The target is the Arabidopsis thaliana E3 ubiquitin-protein ligase makorin (MKRN): MSDRILCKFFVHGSCLKGENCEFSHDSKDPPNNVCTFYQKRICLYGSRCRYDHVRAASNLPLSSDSESLDRSISTTPSRHLQQQGDNNDGDKSSNVYCIHPREYPICSFAAAGDCPRGNQCPHMHGDLCNTCGKKCLHPFRPEEREEHTKECEKKQKHIEALKQSQDIECSVCLDRILSKATPGERKFGLLTECDHPFCIQCIRNWRSSAPVSGMDVNSTLRACPICRKLSYFVVPSVVWYSSPEEKKEIIDIYKAKLRSIDCKHFNFGNGNCPFGASCFYKHAYSDGHLEEVVLRHLGSQEGETVITDSIRLSEFLGGLQIF

The starting design is a 95-residue minibinder: SKVTIVVTVEGDPEELKRIARSLRFVARNMGLKVEVRIETDGKTITVRVEGSPEEVAWFLMLLEMLAKKAGAKVTVEIDGEKISLDEWIKRAEEG

Backbone model:
Amino acid sequence: MSDRILCKFFVHGSCLKGENCEFSHDSKDPPNNVCTFYQKRICLYGSRCRYDHVRAASNLPLSSDSESLDRSISTTPSRHLQQQGDNNDGDKSSNVYCIHPREYPICSFAAAGDCPRGNQCPHMHGDLCNTCGKKCLHPFRPEEREEHTKECEKKQKHIEALKQSQDIECSVCLDRILSKATPGERKFGLLTECDHPFCIQCIRNWRSSAPVSGMDVNSTLRACPICRKLSYFVVPSVVWYSSPEEKKEIIDIYKAKLRSIDCKHFNFGNGNCPFGASCFYKHAYSDGHLEEVVLRHLGSQEGETVITDSIRLSEFLGGLQIF
Amino acid sequence: SKVTIVVTVEGDPEELKRIARSLRFVARNMGLKVEVRIETDGKTITVRVEGSPEEVAWFLMLLEMLAKKAGAKVTVEIDGEKISLDEWIKRAEEG
Repeated sequence: MSDRILCKFFVHGSCLKGENCEFSHDSKDPPNNVCTFYQKRICLYGSRCRYDHVRAASNLPLSSDSESLDRSISTTPSRHLQQQGDNNDGDKSSNVYCIHPREYPICSFAAAGDCPRGNQCPHMHGDLCNTCGKKCLHPFRPEEREEHTKECEKKQKHIEALKQSQDIECSVCLDRILSKATPGERKFGLLTECDHPFCIQCIRNWRSSAPVSGMDVNSTLRACPICRKLSYFVVPSVVWYSSPEEKKEIIDIYKAKLRSIDCKHFNFGNGNCPFGASCFYKHAYSDGHLEEVVLRHLGSQEGETVITDSIRLSEFLGGLQIF
Repeated sequence: SKVTIVVTVEGDPEELKRIARSLRFVARNMGLKVEVRIETDGKTITVRVEGSPEEVAWFLMLLEMLAKKAGAKVTVEIDGEKISLDEWIKRAEEG
């Protein structure tokens, strides 16, 4: 929206606004756009319009010899006082100006979902948003249309995810997770490496359990209670997923939240995080520079790089209070 | 080599119904043979578990978690001896 449009009145030597003009007085700038309101016969600015009043080519009859039409027009020989573009009388009797398409507001009732005037409303109705069913998309503001569409689809996607999540039961306690008493209990605990649903409380309690002797602490506490697949982190979510893509999105949103929080174990480079590159928290030095991830090979023969850090048993559970 | 253990859980009747459902579900997904009986007093369930020692230990860790959540008291019978689940876990932790 930073394009400058050449002032029509400056080009013809008739701009009275000088340096206060909202249009360009630089002849290198592009000329005025055609007034679409005039072409639709609804421009009220007349000769004061900053846009060009050009008849649509399809409406240029062969002067159609509709001389009867010319007779009704020619009964008034003068340029109408309103069209004189002169200053004073036109201003008072035609307080109406050609409103550029982007500046014309849409009906707020239609945008909210229902206009009581229907098709007889004198205001412009927005285009229909297929997602919310409201006539709220401004025809001439593509940036607002795009913004609404993105936000509206996001809200609808979330509503549908909530509906699909209502019947999901915890794999341990078998309660419907979204039917629990408090908002803090109405959360799933997602595991990155499997699709077993847990309420956040059950999976956290599992991870805080004491392991039986002879079982590896890491592989027991970080394993799914049902399938034993290892997942380092539990991702809390108020919705469950119906596809791997939705799962990844939930995980990525959670990672993004945690990356805004400094990792207390990294401690601005003065400590050691037991999760290293797998940590969801921010590993930033005091100057704000982020820790550089160093990939280490574990002897993979298939060309994959395996990211691993040693987890020190004595520090393993004490550092992750917020999981 | 499979082992069979018997577990007795005492607690609130509504919590015991939830525990029984959970144990049946979990054991089925783990491939363990589990029989759960709610005793006539409604305050006790008896669970019989058969599986490898590792599978049974994993199951007992889950049971301990569920019992703690519900405030239930758990007794395990191994080789005719009855001990609390807490004591069994202590012995298992020691090796």

The site on the target combines a loop from S171 to D175, a helix bearing C202, N205 and W206, and a later stretch that presents V212, M215, T220, P225, I226 and R228. Binder helix 1 lies against the first loop and I226, while helix 2 gathers W58, M61, L62 and M65 around the target's W206.

All structures here are computer models, and the effects on binding are predicted from them, not measured. Each candidate is built on and compared with the reference, the best design up to that point.

## Candidate 1: position 21

What follows from changing R to V at position 21, in binder helix 1?

The result is a predicted loss, so R21 stays. Both side chains rest against target L174, and the new model even adds contacts, including a salt bridge from binder E55 to target R228. The contacts do not explain the loss, though short valine may cover L174 less well.

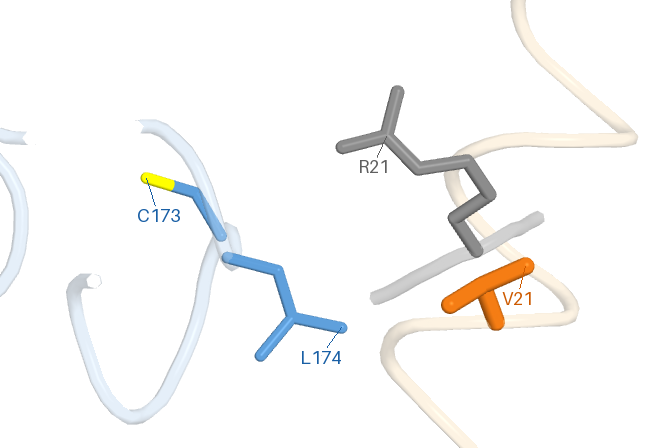
R to V at position 21, with the old side chain in gray, the new one in orange, and target C173 and L174 in blue. Only one of the repeated predictions is pictured each time, with dashes for its possible hydrogen bonds; a bond that most other predictions lack is treated as absent in the text.

## Candidate 2: position 70

How does A to H at position 70, in helix 2, compare?

Predicted binding is about the same, and the reference stands. Neither alanine nor histidine keeps up a contact with the target. Binder M65 now meets target V172 and binder K69 meets target C202, with no evident benefit.

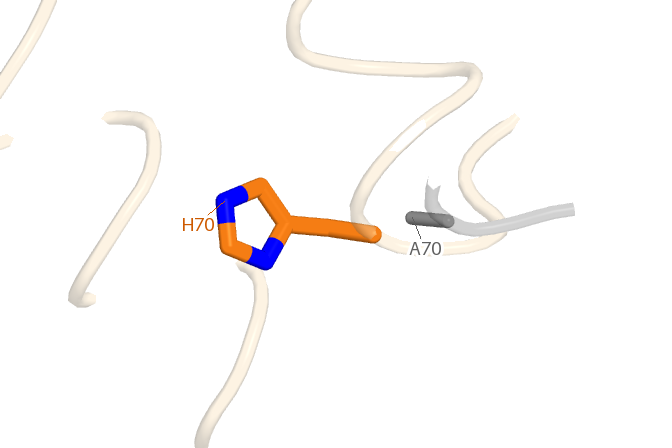
A to H at position 70, with no target residue near enough to draw.

## Candidate 3: position 70

What about A to T at position 70?

No real difference is predicted, and the change is set aside. Threonine, like alanine, appears too short to reach the target. Elsewhere, binder R18 gains hydrogen bonds to the backbone of target C173 and L174, while binder V26 and L62 lose their packing. These differences may offset each other.

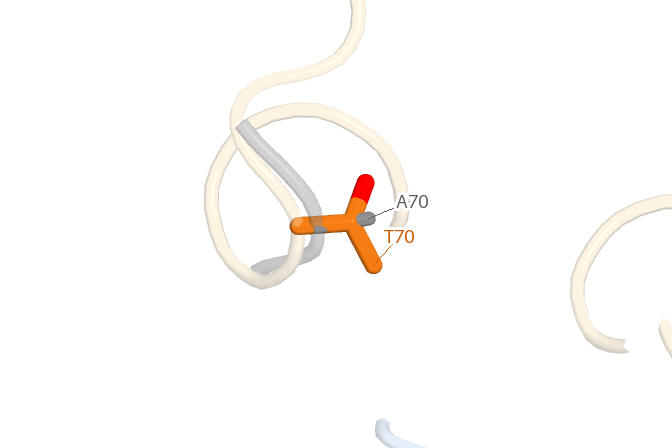
A to T at position 70, with the old binder laid onto the new pose and no target residue near enough to draw.

## Candidate 4: position 70

What does A to Y at position 70 do?

This candidate is expected to be a stronger binder and becomes the reference. Tyrosine grazes target C173 and D175, which alanine does not reach, and binder A57 settles against target V212. Since histidine and threonine also fall short of that loop, length is a plausible advantage, although such light contact may not be the whole explanation.

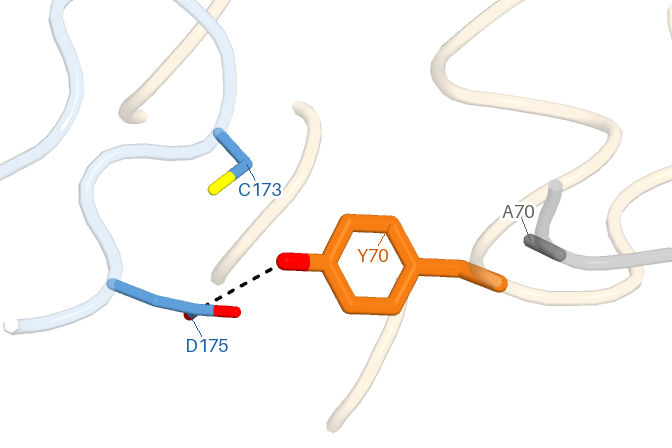
A to Y at position 70, with target C173 and D175.

## Candidate 5: position 29

How does the design fare with N to Q at position 29, in helix 1?

There is a predicted gain, and Q29 is carried forward. The contacts offer no clear reason. Asparagine sits against target I226, whereas glutamine, with the same amide on a longer chain, only brushes it. Binder E93 gains a contact with target S213, but others disappear, including a salt bridge between binder K69 and target D175.

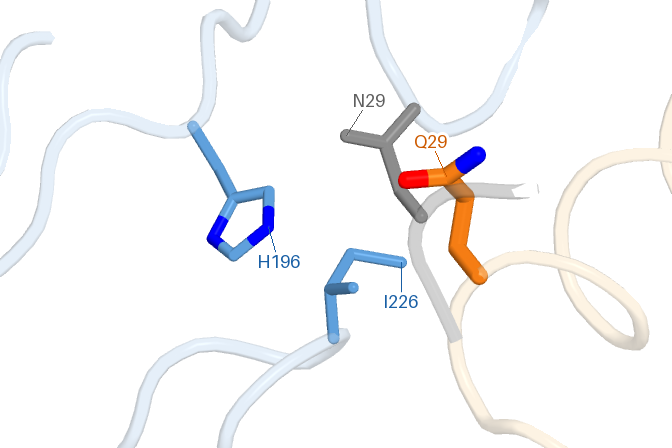
N to Q at position 29, with target H196 and I226.

## Candidate 6: position 65

What is the effect of M to L at position 65, in helix 2?

The prediction is essentially unchanged, so M65 remains. Leucine preserves methionine's packing against target N205 and W206 but misses V172. Salt bridges also form from binder R18 to target D175 and from binder E54 to target R228. Either hydrophobic side chain seems adequate beside the W206 ring.

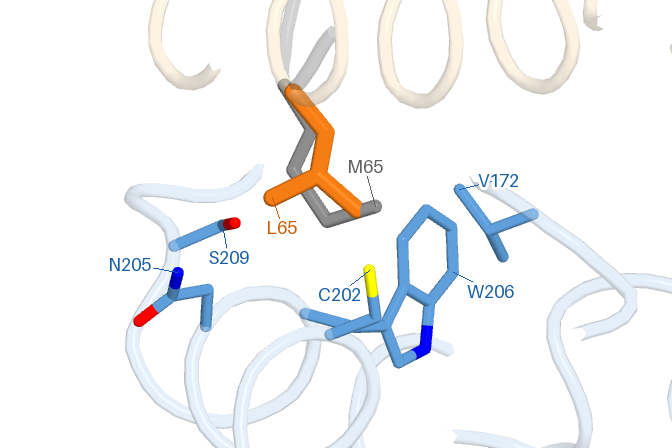
M to L at position 65, with target V172, C202, N205, W206 and S209.

## Candidate 7: position 54

Where does E to Y at position 54, in helix 2, leave the design?

It is predicted to bind about as well as the reference, which keeps E54. Glutamate makes glancing contact with target R228, while tyrosine lies against target M215 instead. An aromatic ring suits methionine, but giving up a negative charge near arginine may make this an even trade.

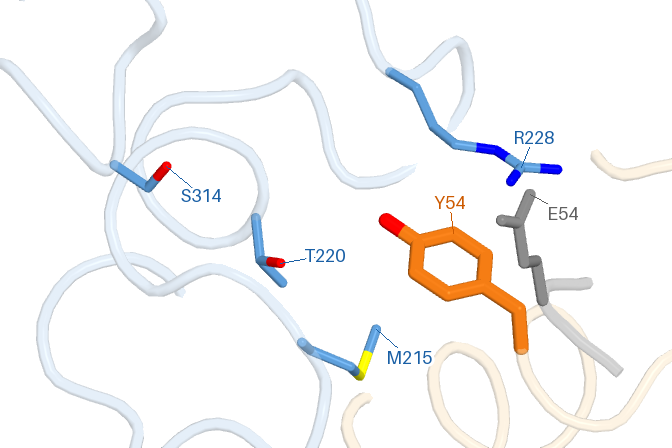
E to Y at position 54, with target M215, T220, R228 and S314.

## Candidate 8: position 25

What happens with F to S at position 25, in helix 1?

A slight predicted gain makes this the reference. Phenylalanine contacts target S171 and L174, and serine retains only L174. One helical turn away, binder Q29 now hydrogen-bonds to the S171 backbone and rests against target I226, suggesting that removing the ring gives glutamine room. Binder E54 also forms a salt bridge with target R228.

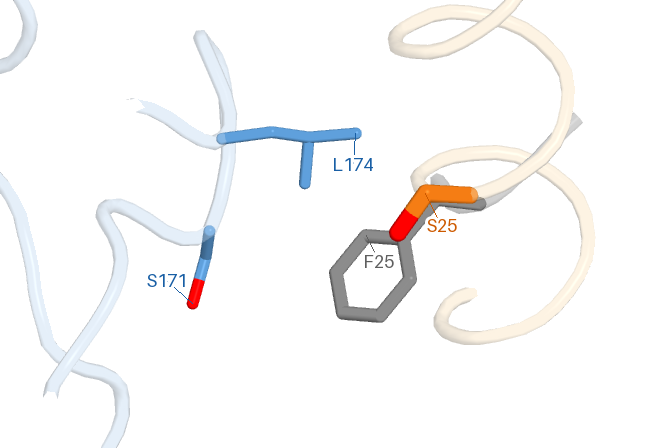
F to S at position 25, with target S171 and L174.

## Candidate 9: positions 26 and 61

What comes of pairing V to F at position 26 with M to L at position 61?

The candidate is expected to be a weaker binder, and neither change is kept. F26 adds target V172 to valine's contact with I226. L61 still meets target W206 but exchanges V212 and T220 for F316, L317 and L320 as the binder shifts. The hydrogen bond from binder Q29 to target S171 is lost, as is the E54 salt bridge. Added bulk at 26 or the loss of flexible methionine at 61 could be responsible, and the pair cannot separate them.

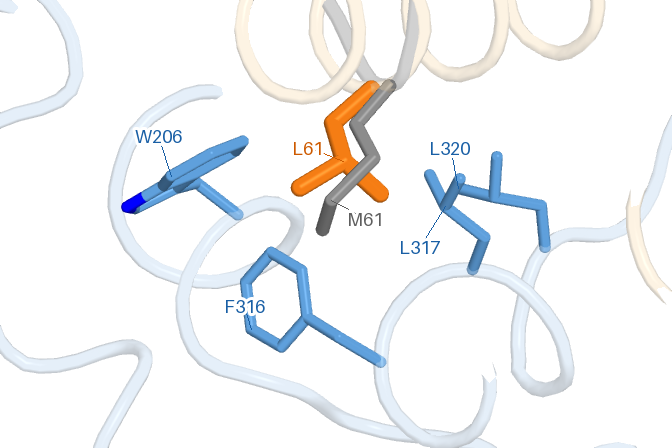
M to L at position 61, with the old binder laid onto the new pose and target W206, F316, L317 and L320.

## Candidate 10: position 26

How does V to L at position 26, in helix 1, compare?

Expected binding stays level, and the reference keeps V26. Leucine lies against target V172, where valine meets I226. The binder repositions, bringing its I5 and V6 against target L320 and Q321 and losing the salt bridge from its E54 to target R228. The rearranged contacts bring no apparent net advantage.

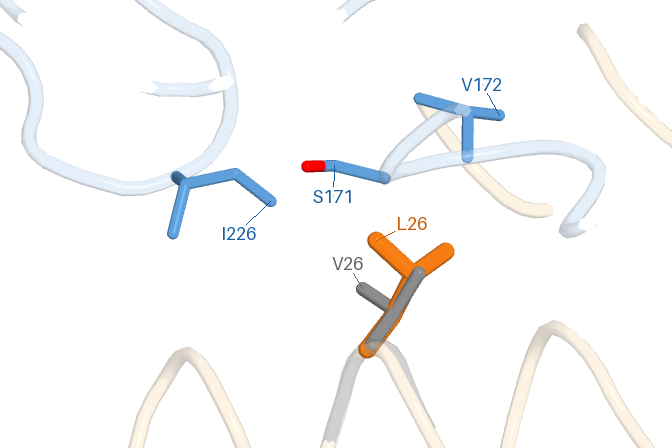
V to L at position 26, with the old binder laid onto the new pose and target S171, V172 and I226.

## Candidate 11: positions 30 and 62

What results from M to L at position 30 together with L to W at position 62?

The predicted loss is large, and the reference is retained. Residue 30 moves from target I226 to R228. Where L62 fits against target W206 and P225, tryptophan only skims these and S171, V172 and I226. The binder shifts, and its S22 and Q29 lose their hydrogen bonds to the target backbone. A bulky ring may fit poorly in the middle of the interface, but neither change is tested alone.

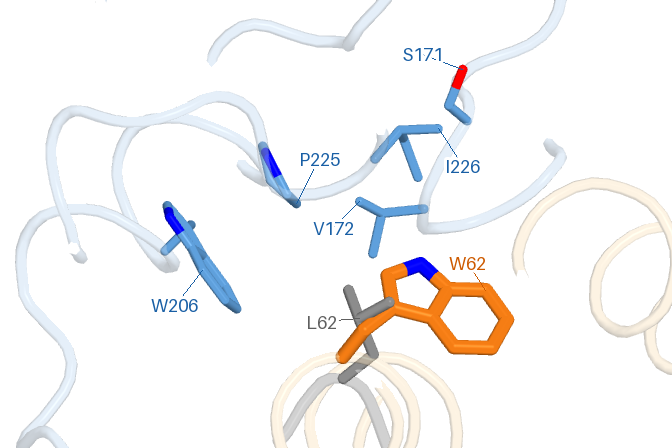
L to W at position 62, with target S171, V172, W206, P225 and I226.

## Candidate 12: positions 26 and 30

What about V to L at position 26 combined with M to L at position 30?

The pair gives a slight predicted gain, and both changes enter the reference. L30 keeps methionine's packing against target I226. L26 lightly touches target S171, V172 and I226, in place of valine's firmer contact with I226. Binder W58 and L62 lose contact with target A223 and P225 respectively, so the contacts do not readily explain the gain.

Because L26 alone is neutral, the benefit may come from L30 or from the combination. That L30 is tolerated here also makes W62 the likelier cause of the previous loss.

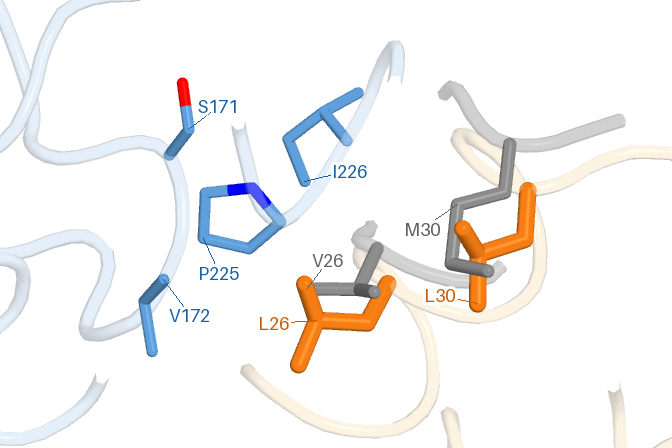
V to L at position 26 and M to L at position 30, with target S171, V172, P225 and I226.

## Candidate 13: position 21

What does R to I at position 21 do?

It is neutral in the prediction, and R21 stays. Isoleucine touches target L174 more lightly than arginine does, while binder W58, M65 and A92 pick up contacts with target A223, C202 and S213 respectively. A positive charge at 21 thus seems dispensable. Valine's loss comes on a different reference, so the comparison with isoleucine is indirect.

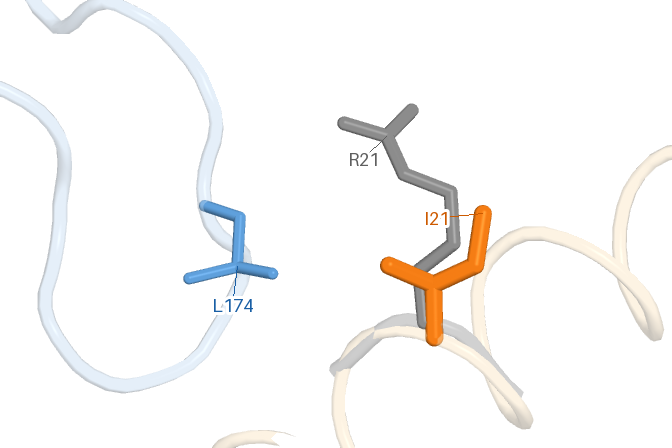
R to I at position 21, with target L174.

## Candidate 14: position 29

How does the design respond to Q to W at position 29?

It is expected to be a slightly weaker binder, so Q29 is retained. Tryptophan still lies against target I226 but lacks glutamine's hydrogen bond to the S171 backbone, and binder M61 leaves target T220. New contacts, including a salt bridge from binder R21 to target E169, apparently do not compensate. A flexible amide may suit this spot better than a large ring.

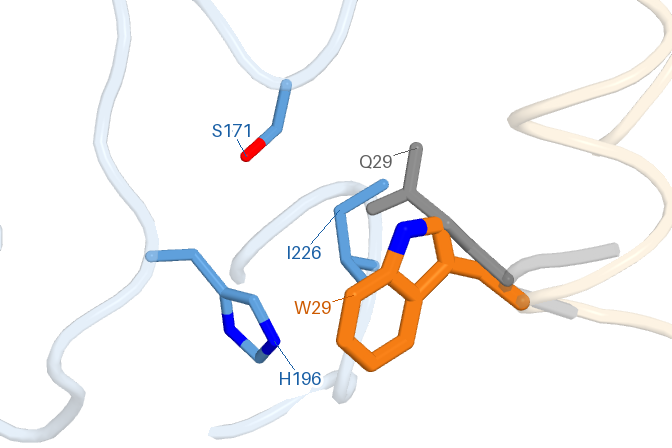
Q to W at position 29, with target S171, H196 and I226.

## The resulting design

The best design overall is candidate 12: SKVTIVVTVEGDPEELKRIARSLRSLARQLGLKVEVRIETDGKTITVRVEGSPEEVAWFLMLLEMLAKKYGAKVTVEIDGEKISLDEWIKRAEEG

It carries F to S at position 25, V to L at 26, N to Q at 29, M to L at 30 and A to Y at 70. Together these give a large predicted gain over the start, with a confidently modelled interface.

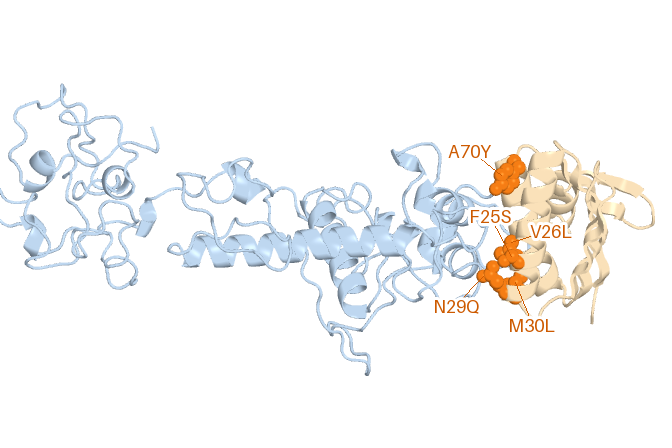
The whole final complex, with the target in pale blue, the binder in pale orange, and side chains that differ from the start as orange spheres.

## What this target wants

The predictions favor a hydrophobic face on binder helix 2, with W58, M61, L62 and M65 around target W206, and L66 against target V172. Binder W58 also contacts target M215, T220 and R228 and hydrogen-bonds to the P225 backbone, though no candidate tests replacing it. Position 65 accepts methionine or leucine, and tyrosine does best of the residues tried at 70.

On helix 1, the models favor polar side chains facing the target's S171 to L174 loop: S22 and Q29 for backbone hydrogen bonds, and a small serine at 25. Leucines at 26 and 30 are slightly preferred as a pair near target I226, and position 21 takes arginine or isoleucine beside target L174.

The predictions argue against valine at 21, tryptophan at 29, F26 paired with L61 and, most strongly, W62 paired with L30. All but the first introduce a large ring and lose the hydrogen bond to target S171, which suggests avoiding bulk that disturbs the binder's fit along that loop.